Nanobody substitutions against a bacterial pyridoxamine 5'-phosphate oxidase N-terminal domain-containing protein

The target is a bacterial protein containing a pyridoxamine 5'-phosphate oxidase N-terminal domain, and the binder is a 126-residue nanobody.

Target sequence: MTDSDAAAAPGPPGPPGPMTTEEMEIFLAGGEVCRVSCLDDDGWPYAAPVWHEYSDGGFYLVGREESQWAIYMSRNPSTFICIDTVAVPQKVLVKGAAEVIERPNVGGKWVEIARRMSVRYLGEDGPKYLEPSLSDPRWLIFIRPKTIKTWRGNFSRLQ

Starting nanobody: QVQLVESGGGLVQAGDSLRLSCAASGRSVSTFSMGWFRQALGKEREFVAVIMPKTGNTYYTDSVKGRFTISRDNAKNTVYLQMNSLKPEDTAVYYCARREYFDDDGDDFGGRYDYWGQGTQVTVSS

Predicted complex (target, then binder):
């Protein structure tokens, strides 16, 4: 009989509970898309799945000039980020404030961030996917965390 | 189907102006991102300018800022590139292109220009 510590299938490392800083950084450096939420012009929640880069203590997001989530954040900085895996309950929950680093432009600071994102999400061929769209003007937005809550666990402990 | 036809290219001297036209058939140019691209001999095609459908905002590559102006005439279904103070390095085949506009939060990085004109040659002699 295998004791409770033995697992044949992959799962998050460590015991269930809040992530350490190192565990969170490993999780955020993976390929999980963030669900960013903001307030629309009527004050209703709006959410979209977007690519992110966690660095400098917060989250860089790159949006097209026409992206509704970026437009709403430019008008009201209150935002929330949810990042999780299919293998619930691994999650990072962020209450934050959006800062517009660059308004839409072609060729600005967002380009190198988008290149790194494309590699992280799509692998070494990611930049080939990105290249045809580099001429589309984009926002660079930074989400500054006010609070971060994290959790990691495994299904057997949460059933 | 959709056609984009460029015209207005030619041979000019450095410092001259030219106006390129891109006549579109089908849906109004005001509903798409409309762009100008150029390709010099032996070089990769590069972005020059774009006009956005909803906002009408315009964006330019750095080397043409202040010299080139993109605009559109919705009644004629035509996009223009006014090129002033032309330089020999502006010599290229200029292409008009169209990208579908999305006002929802779809693919942030996968959009592409899906219709292209045949191109018009601009040659700027010193």
């Amino acid at each position: 009989m295998t004791d409770s510590d033995a697992a044949a299938a992959p799962g998050p490392p460590g015991p269930p509970g809040p992530m350490t800083t190192e565990e969170m950084e490993i999780f955020l450096a993976g390929g999980e898309v963030c669900r960013v939420s903001c307030l629309d012009d009527d004050g209703w929640p709006y959410a979209a799945p977007v690519w992110h880069e966690y660095s400098d203590g917060g989250f860089y997001l790159v949006g097209r000039e026409e992206s509704q989530w970026a437009i709403y954040m430019s008008r009201n900085p209150s935002t929330f980020i949810c990042i999780d895996t299919v293998a619930v309950p691994q999650k990072v929950l962020v209450k934050g404030a959006a800062e517009v680093i660059e308004r839409p432009n072609v060729g600005g600071k967002w380009v190198e961030i988008a290149r790194r994102m494309s590699v992280r999400y799509l692998g070494e061929d990611g930049p080939k996917y990105l290249e045809p769209s580099l001429s589309d003007p984009r926002w660079l937005i930074f989400i500054r965390p006010k609070t971060i809550k994290t959790w990691r666990g495994n299904f057997s402990r949460l059933q | 189907q959709v056609q984009l036809v460029e015209s207005g290219g030619g041979l000019v001297q450095a410092g001259d102006s030219l106006r390129l036209s891109c006549a579109a058939s089908g849906r109004s140019v005001s509903t798409f991102s409309m762009g100008w691209f150029r390709q010099a001999l032996g070089k990769e095609r590069e972005f020059v300018a774009v006009i956005m459908p909803k906002t009408g905002n315009t964006y330019y590559t750095d080397s043409v800022k202040g010299r080139f102006t993109i605009s559109r005439d919705n009644a004629k279904n035509t996009v223009y590139l006014q090129m002033n103070s032309l330089k020999p390095e502006d010599t290229a085949v200029y292409y008009c292109a169209r990208r579908e506009y999305f006002d929802d939060d779809g693919d942030d990085f996968g959009g592409r220009y899906d219709y292209w004109g045949q191109g018009t040659q601009v040659t700027v002699s010193s």

Numbering is sequential along each chain and follows no antibody scheme. All structures and binding effects described here come from computational prediction, with no laboratory measurement behind them.

The target site combines strand residues (Tyr46, Val62, Arg64, Arg138), loop residues (Trp51, Glu65 to Ser67, Pro104 to Val106, Ser135 to Pro137) and helical residues (Gln68, Trp69, Tyr129, Ser133). In the starting complex, the binder's CDR2 gathers around target Glu65, its framework rests against Val106 and Ser135, and CDR3 covers most of the remainder. Each design is compared with the parent sequence, meaning the best one so far.

Design 1. The F109M variant is predicted to keep roughly the affinity of the parent sequence. In CDR3, Phe109 lies against target Trp51, Val62, Ala114, Leu130 and Arg138. Methionine keeps the hydrophobic contacts and the backbone hydrogen bond to Ser133, and now meets Arg138 through its backbone. A flexible nonpolar chain appears to serve as well as the ring here. The parent stays unchanged.

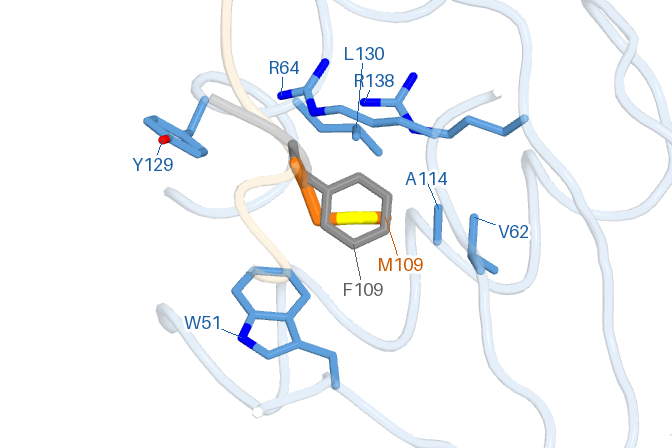
F109M, with the old side chain in gray, the new one in orange, and target residues including Trp51, Val62 and Leu130 in blue. Throughout, dashed lines are the polar contacts of just the one model drawn; some don't hold up in repeat predictions, and the text doesn't count them.

Design 2. The binder with P53S should, by prediction, bind more avidly than the parent sequence. Neither residue at this CDR2 position makes steady contact with the target. Nearby, binder Thr55 settles against target Glu65, while CDR3 gains contacts with Arg138 and Pro132 and a few others lapse. The benefit is probably indirect, perhaps from releasing proline's constraint on the backbone. P53S is carried forward.

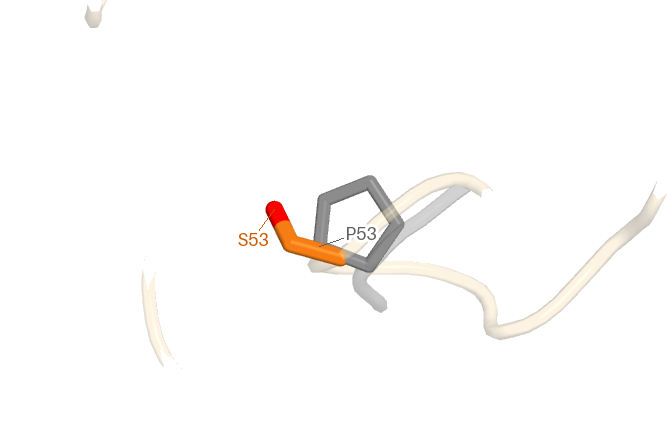
P53S, with no target residue near enough to be drawn.

Design 3. Model output for Y101P, D107T and F109M together: improved binding to the target. CDR3 position 101 has no steady contact before or after. Asp107 had hydrogen-bonded to target Tyr129, whereas threonine nestles among Val33, Pro49, Val50 and Trp51, a nonpolar patch that plausibly suits its methyl group. Binder Asp108 takes over the bond to Tyr129, Met109 stays against Trp51 and Val62, and Gly111 gains a backbone bond to Ser133. Credit cannot be assigned to one substitution, and all three enter the parent sequence.

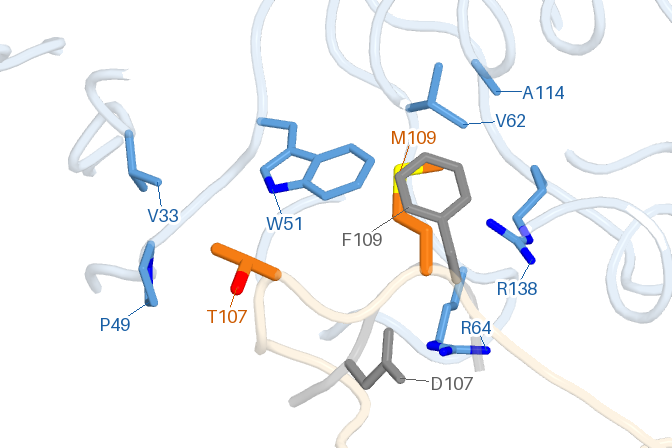
F109M and D107T, with target Val33, Pro49, Trp51 and Val62.

Design 4. The Y113F variant is expected to lose affinity for the target. Tyr113 in CDR3 only grazes target Ser135 and Asp136, and phenylalanine grazes Ser135 alone. The hydroxyl may help near this polar loop, but such faint contacts do not explain the loss. Tyr113 stays.

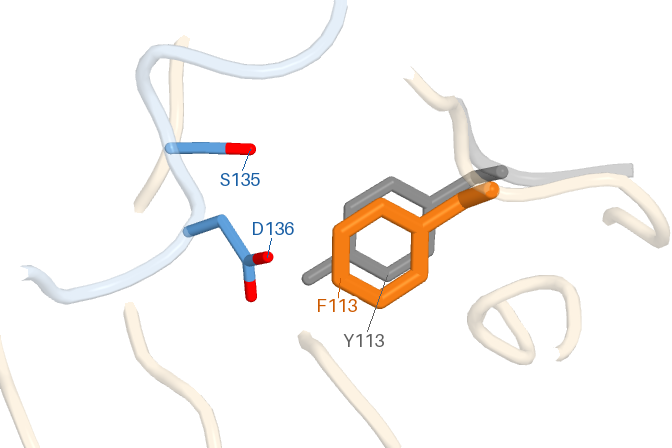
Y113F beside target Ser135 and Asp136.

Design 5. With N57T, D105R and M109Y, the modelled binder holds the target far less avidly than the parent sequence. In CDR2, Thr57 loses the asparagine's hydrogen bond to target Glu65. In CDR3, Asp105 had bonded to Tyr46 and the backbone of Gln68 and Trp69, while the long, positive arginine finds no steady partner; binder Asp104 only partly fills in. Tyr109 still touches Trp51 and Val62 but loses the backbone bond to Arg138. Losing Asp105 is a plausible cause, though not isolated. None is kept.

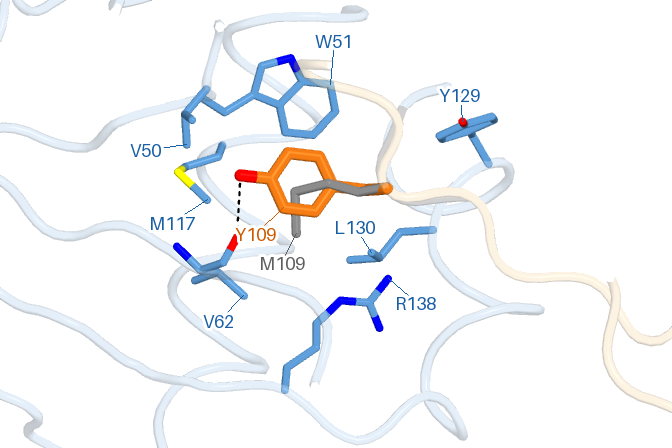
M109Y among target Trp51, Val62, Tyr129 and Arg138.

Design 6. The prediction for Y113R is impaired binding. Arginine gives up the tyrosine's light touch on target Ser135 and Asp136, forming no salt bridge despite the nearby acid. Binder Arg99 gains bonds to Ser135, but Gly111 loses its backbone bond to Ser133, suggesting a shift in CDR3. The parent stands.

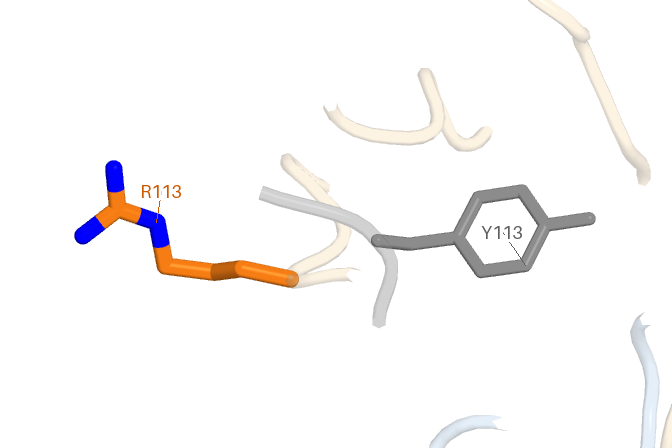
Y113R, with the old binder laid onto the new pose and no target residue close enough to draw.

Design 7. The Y113L variant is computed to lose affinity. Leucine makes no steady target contact. CDR2 gains bonds to target Glu66, but the bond from Gly111 to Ser133 and the salt bridge from Arg99 to Asp136 both disappear. With aromatic, charged and aliphatic replacements all falling short, tyrosine may be supporting the shape of CDR3. It is retained.

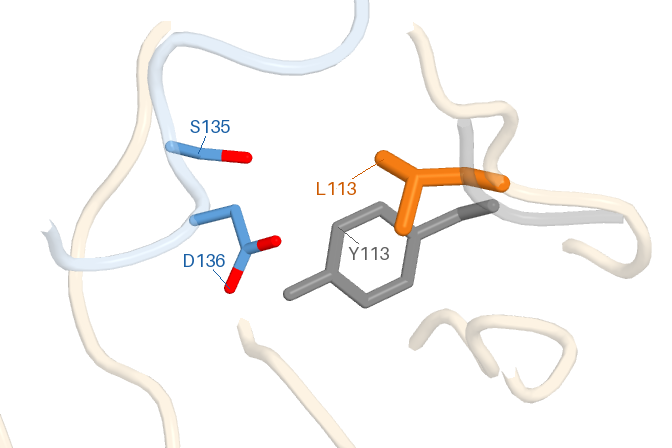
Y113L near target Ser135 and Asp136.

Design 8. The binder with M109L, G111V and Y113L is expected to bind far less avidly than the parent sequence. Leu109 keeps the methionine's contacts and adds target Ala114 and Leu130. Val111 presses against Ser133 and Asp136 but lacks glycine's backbone bond to Ser133, and Leu113 merely brushes Pro132 and Ser135. Y113L is already unfavorable alone, and a branched side chain at 111 may add to the cost. All three are dropped.

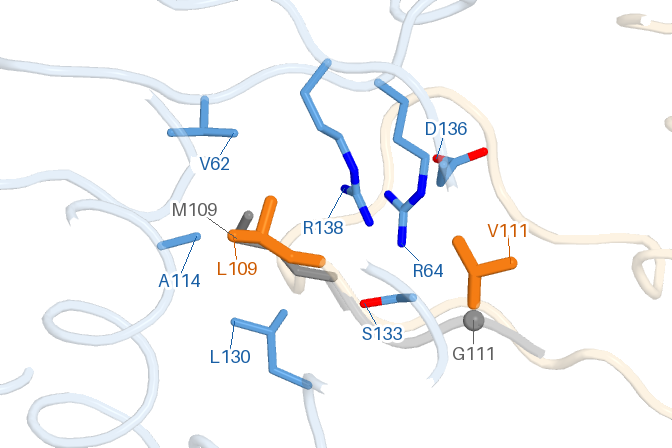
M109L and G111V, with target Val62, Leu130, Ser133 and Asp136.

Design 9. Model output for T107S, G110K and G111F: severely impaired binding. Without threonine's methyl group, Ser107 keeps target Val50 and Trp51 but loses Val33 and Pro49. Lys110 lies against Tyr129 and forfeits the backbone bond to Arg64, while Phe111 trades the backbone bond to Ser133 for nonbonded contact with Ser133 and Asp136. Bulk at both glycines may displace the loop, although the three effects cannot be separated. The parent is unchanged.

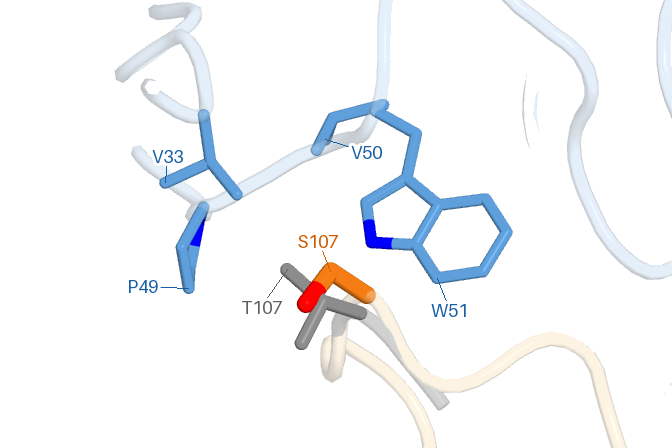
T107S with target Val33, Pro49, Val50 and Trp51.

Design 10. The F102S variant is predicted to gain affinity. Phe102 in CDR3 simply leans on target Arg64, whereas serine keeps contact and adds a hydrogen bond. In CDR2, the backbone of Ser53, Lys54 and Thr55 now bonds to target Glu66. A small hydroxyl suits the arginine's guanidinium group, and removing the ring may let CDR2 settle closer. F102S joins the parent sequence.

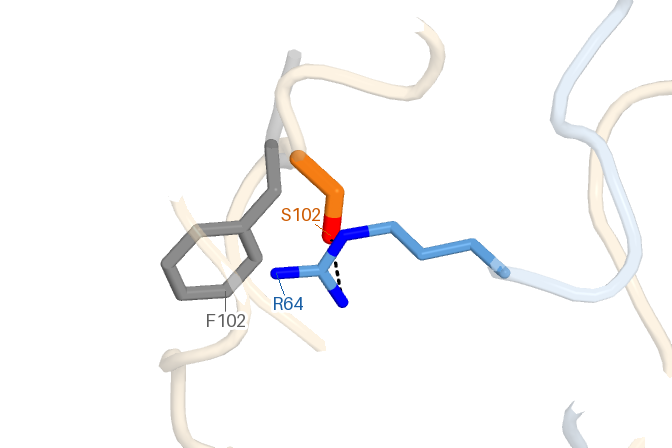
F102S next to target Arg64.

Design 11. In the model, the binder with G110T binds less avidly than the parent sequence. Gly110 now makes backbone hydrogen bonds to target Arg64 and Tyr129. Threonine keeps the first but only rests against Tyr129. Binder Ser102 also loses its bond to Arg64, and Thr55 its hold on Glu66, so even a modest side chain seems to disturb the fit. Glycine stays.

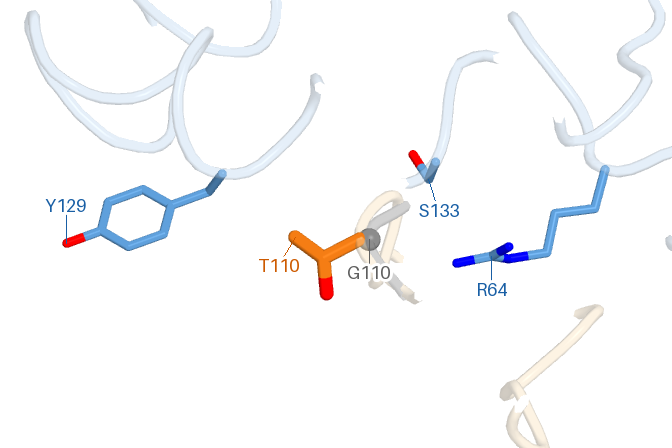
G110T with target Arg64, Tyr129 and Ser133.

Design 12. The computed result for G110F is impaired binding. The ring reaches target Trp51, Leu122, Tyr129 and Leu130, and the backbone bond to Arg64 survives. However, the bond to Tyr129 goes, as do those from the backbone of binder Ser53 and Lys54 to Glu66. The added hydrophobic contact apparently fails to repay this rearrangement, and the substitution is dropped.

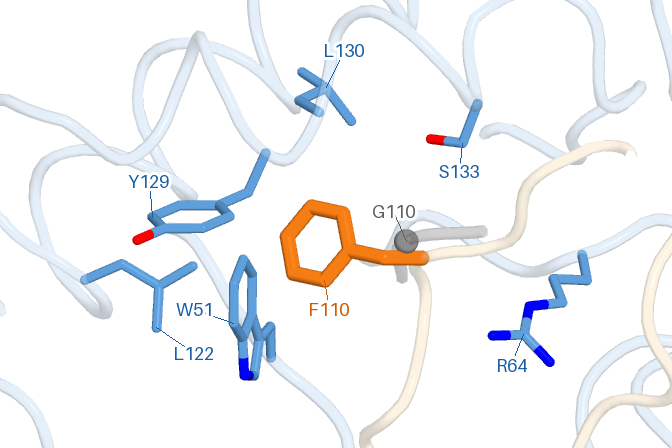
G110F among target Trp51, Leu122, Tyr129 and Leu130.

Design 13. The R99Y variant is expected to lose affinity. Arg99 in CDR3 forms a salt bridge with target Asp136, though it sits near the like charge of Arg64. Tyrosine removes that repulsion, hydrogen-bonds to Asp136 and touches Ser133, but binder Ser102 loses Arg64 and framework Phe37 loses Ser135. The charge pair and these neighboring contacts seem to be worth more than the relief. Arg99 remains.

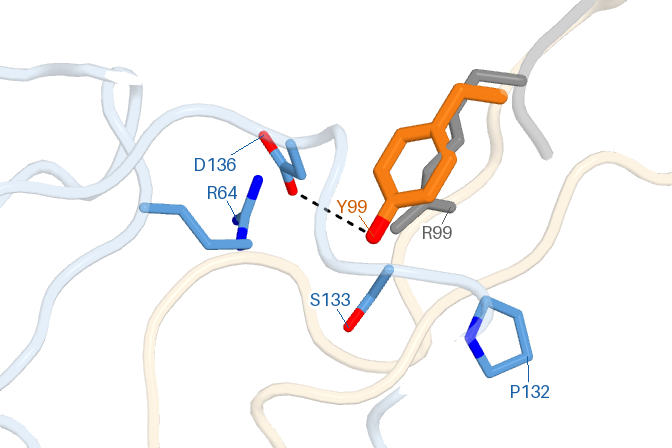
R99Y with target Arg64, Ser133 and Asp136.

Design 14. The binder with G106A, D108H and G111Y should, by prediction, bind far less avidly than the parent sequence. Ala106 skims target Pro49, as glycine did, and also Arg64. His108 contacts Trp51 but abandons the aspartate's bonds to Arg64 and Tyr129. Tyr111 bonds to Arg64 and touches Asp136 in place of the backbone bond to Ser133, and CDR2 loosens on Glu66. The lost hydrogen bonds may account for the drop, with no single substitution implicated. None is carried forward.

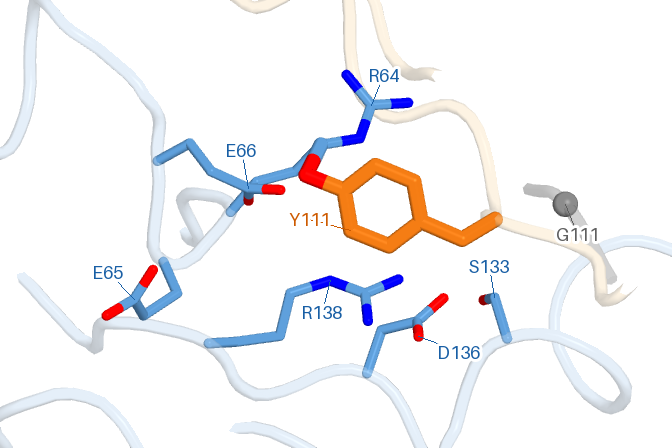
G111Y with target Arg64, Ser133 and Asp136.

Design 15. Model output for Y59H, D104E and D105N: greatly impaired binding. In CDR2, His59 keeps the hydrogen bond to target Glu65 but exchanges close packing there for contact with Val106. Glu104 retains the aspartate's contacts with Glu66 and Ser67. Asn105 still bonds to Tyr46 and the Gln68 backbone but loses Trp69. Binder Val50 and Met52 also shed contacts. A charged carboxylate at 105 may suit the backbone amides better, though the other substitutions could contribute. The parent stands.

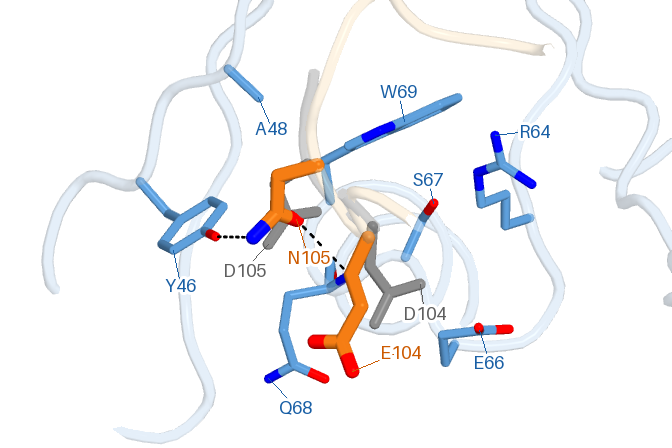
D105N and D104E, with target Tyr46, Glu66, Ser67, Gln68 and Trp69.

Design 16. The M109F variant is predicted to lose affinity. Restoring phenylalanine keeps target Trp51 and adds packing against Tyr129 and Leu130, but gives up Val62 and the backbone bonds to Tyr129, Ser133 and Arg138. CDR2 also loses bonds to Glu66. The two residues were about equal in design 1, so the preference probably depends on the substitutions adopted since. Met109 stays.

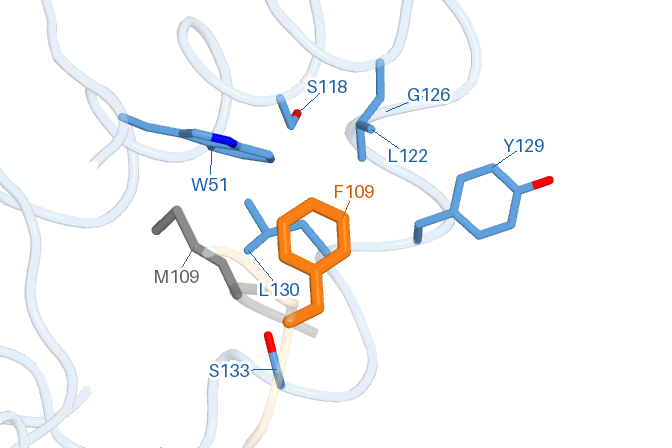
M109F with target Trp51, Leu122, Tyr129 and Leu130.

Design 17. The binder with G110E is computed to bind far less avidly than the parent sequence. Glutamate keeps the backbone bond to target Arg64 without forming a salt bridge, and loses the bond to Tyr129. Binder Met52, Ser53 and Lys54 lose contacts with Glu66. As with the other replacements, any side chain here seems disruptive, and an unpaired charge may deepen the penalty. Gly110 is kept.

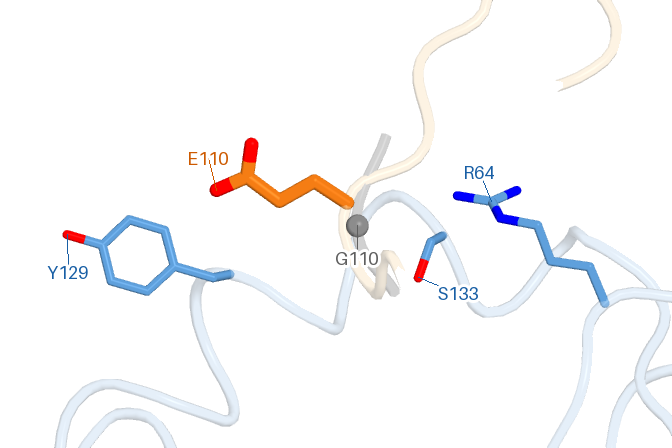
G110E with target Arg64, Tyr129 and Ser133.

Design 18. The prediction for R112Y is impaired binding. Arg112 in CDR3 only just reaches target Pro132, while tyrosine lies against it and bonds to the Tyr129 backbone. These local gains do not explain the result; the cost may lie in CDR2, where Ser53 and Thr55 lose their bonds to Glu66. The substitution is not adopted.

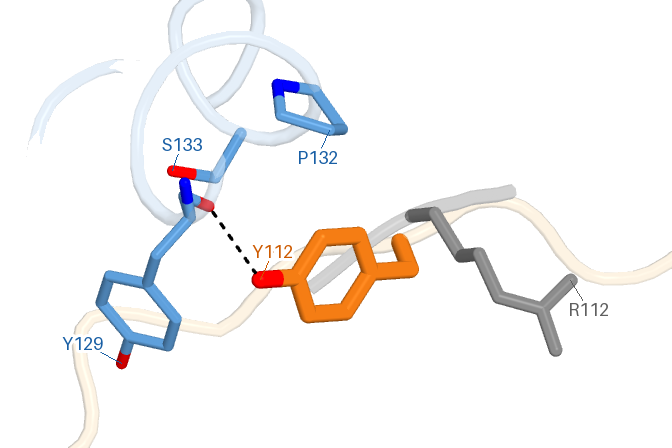
R112Y with target Tyr129, Pro132 and Ser133.

The best sequence overall is design 10, carrying P53S, Y101P, F102S, D107T and F109M. It is predicted to bind far better than the starting nanobody, with a confidently modelled interface.

Final nanobody: QVQLVESGGGLVQAGDSLRLSCAASGRSVSTFSMGWFRQALGKEREFVAVIMSKTGNTYYTDSVKGRFTISRDNAKNTVYLQMNSLKPEDTAVYYCARREPSDDDGTDMGGRYDYWGQGTQVTVSS

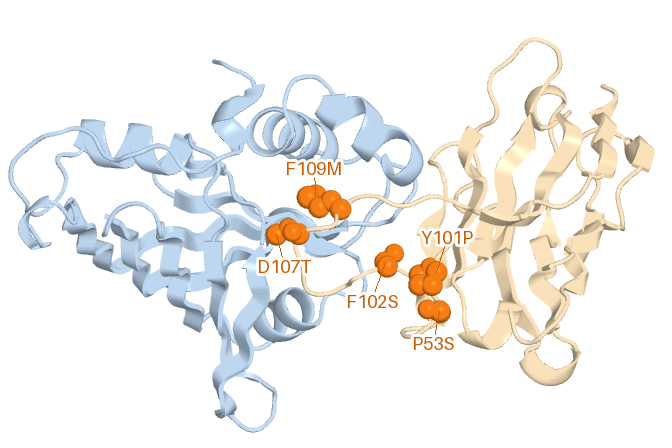
The final complex, with the target in pale blue, the binder in pale orange and side chains that differ from the start as orange spheres.

Against this target, the predictions favor a CDR2 that surrounds the acidic loop. Binder Thr55, Asn57 and Tyr59 offer polar side chains to target Glu65, and the backbone from 53 to 55 bonds to Glu66, with serine preferred over proline at 53. Framework Phe37 and Phe47 supply aromatic contact around target Ser135.

In CDR3, the favored arrangement has arginine at 99 for target Asp136, a small hydroxyl at 102 for Arg64, and tyrosine at 113, possibly for loop support. Flexible, nonpolar Met109 suits target Trp51 and Val62. Thr107 fills the patch around Val33 and Pro49, Asp105 engages Tyr46, Gln68 and Trp69, and Asp108 bonds to Tyr129, although these three positions were varied only in combinations.

The predictions disfavor side chains at Gly110 and, less certainly, at Gly111, where backbone bonds reach target Arg64, Tyr129 and Ser133. They also disfavor new aromatic rings at 99, 109 and 112, where added local contact comes with lost hydrogen bonds elsewhere in the interface.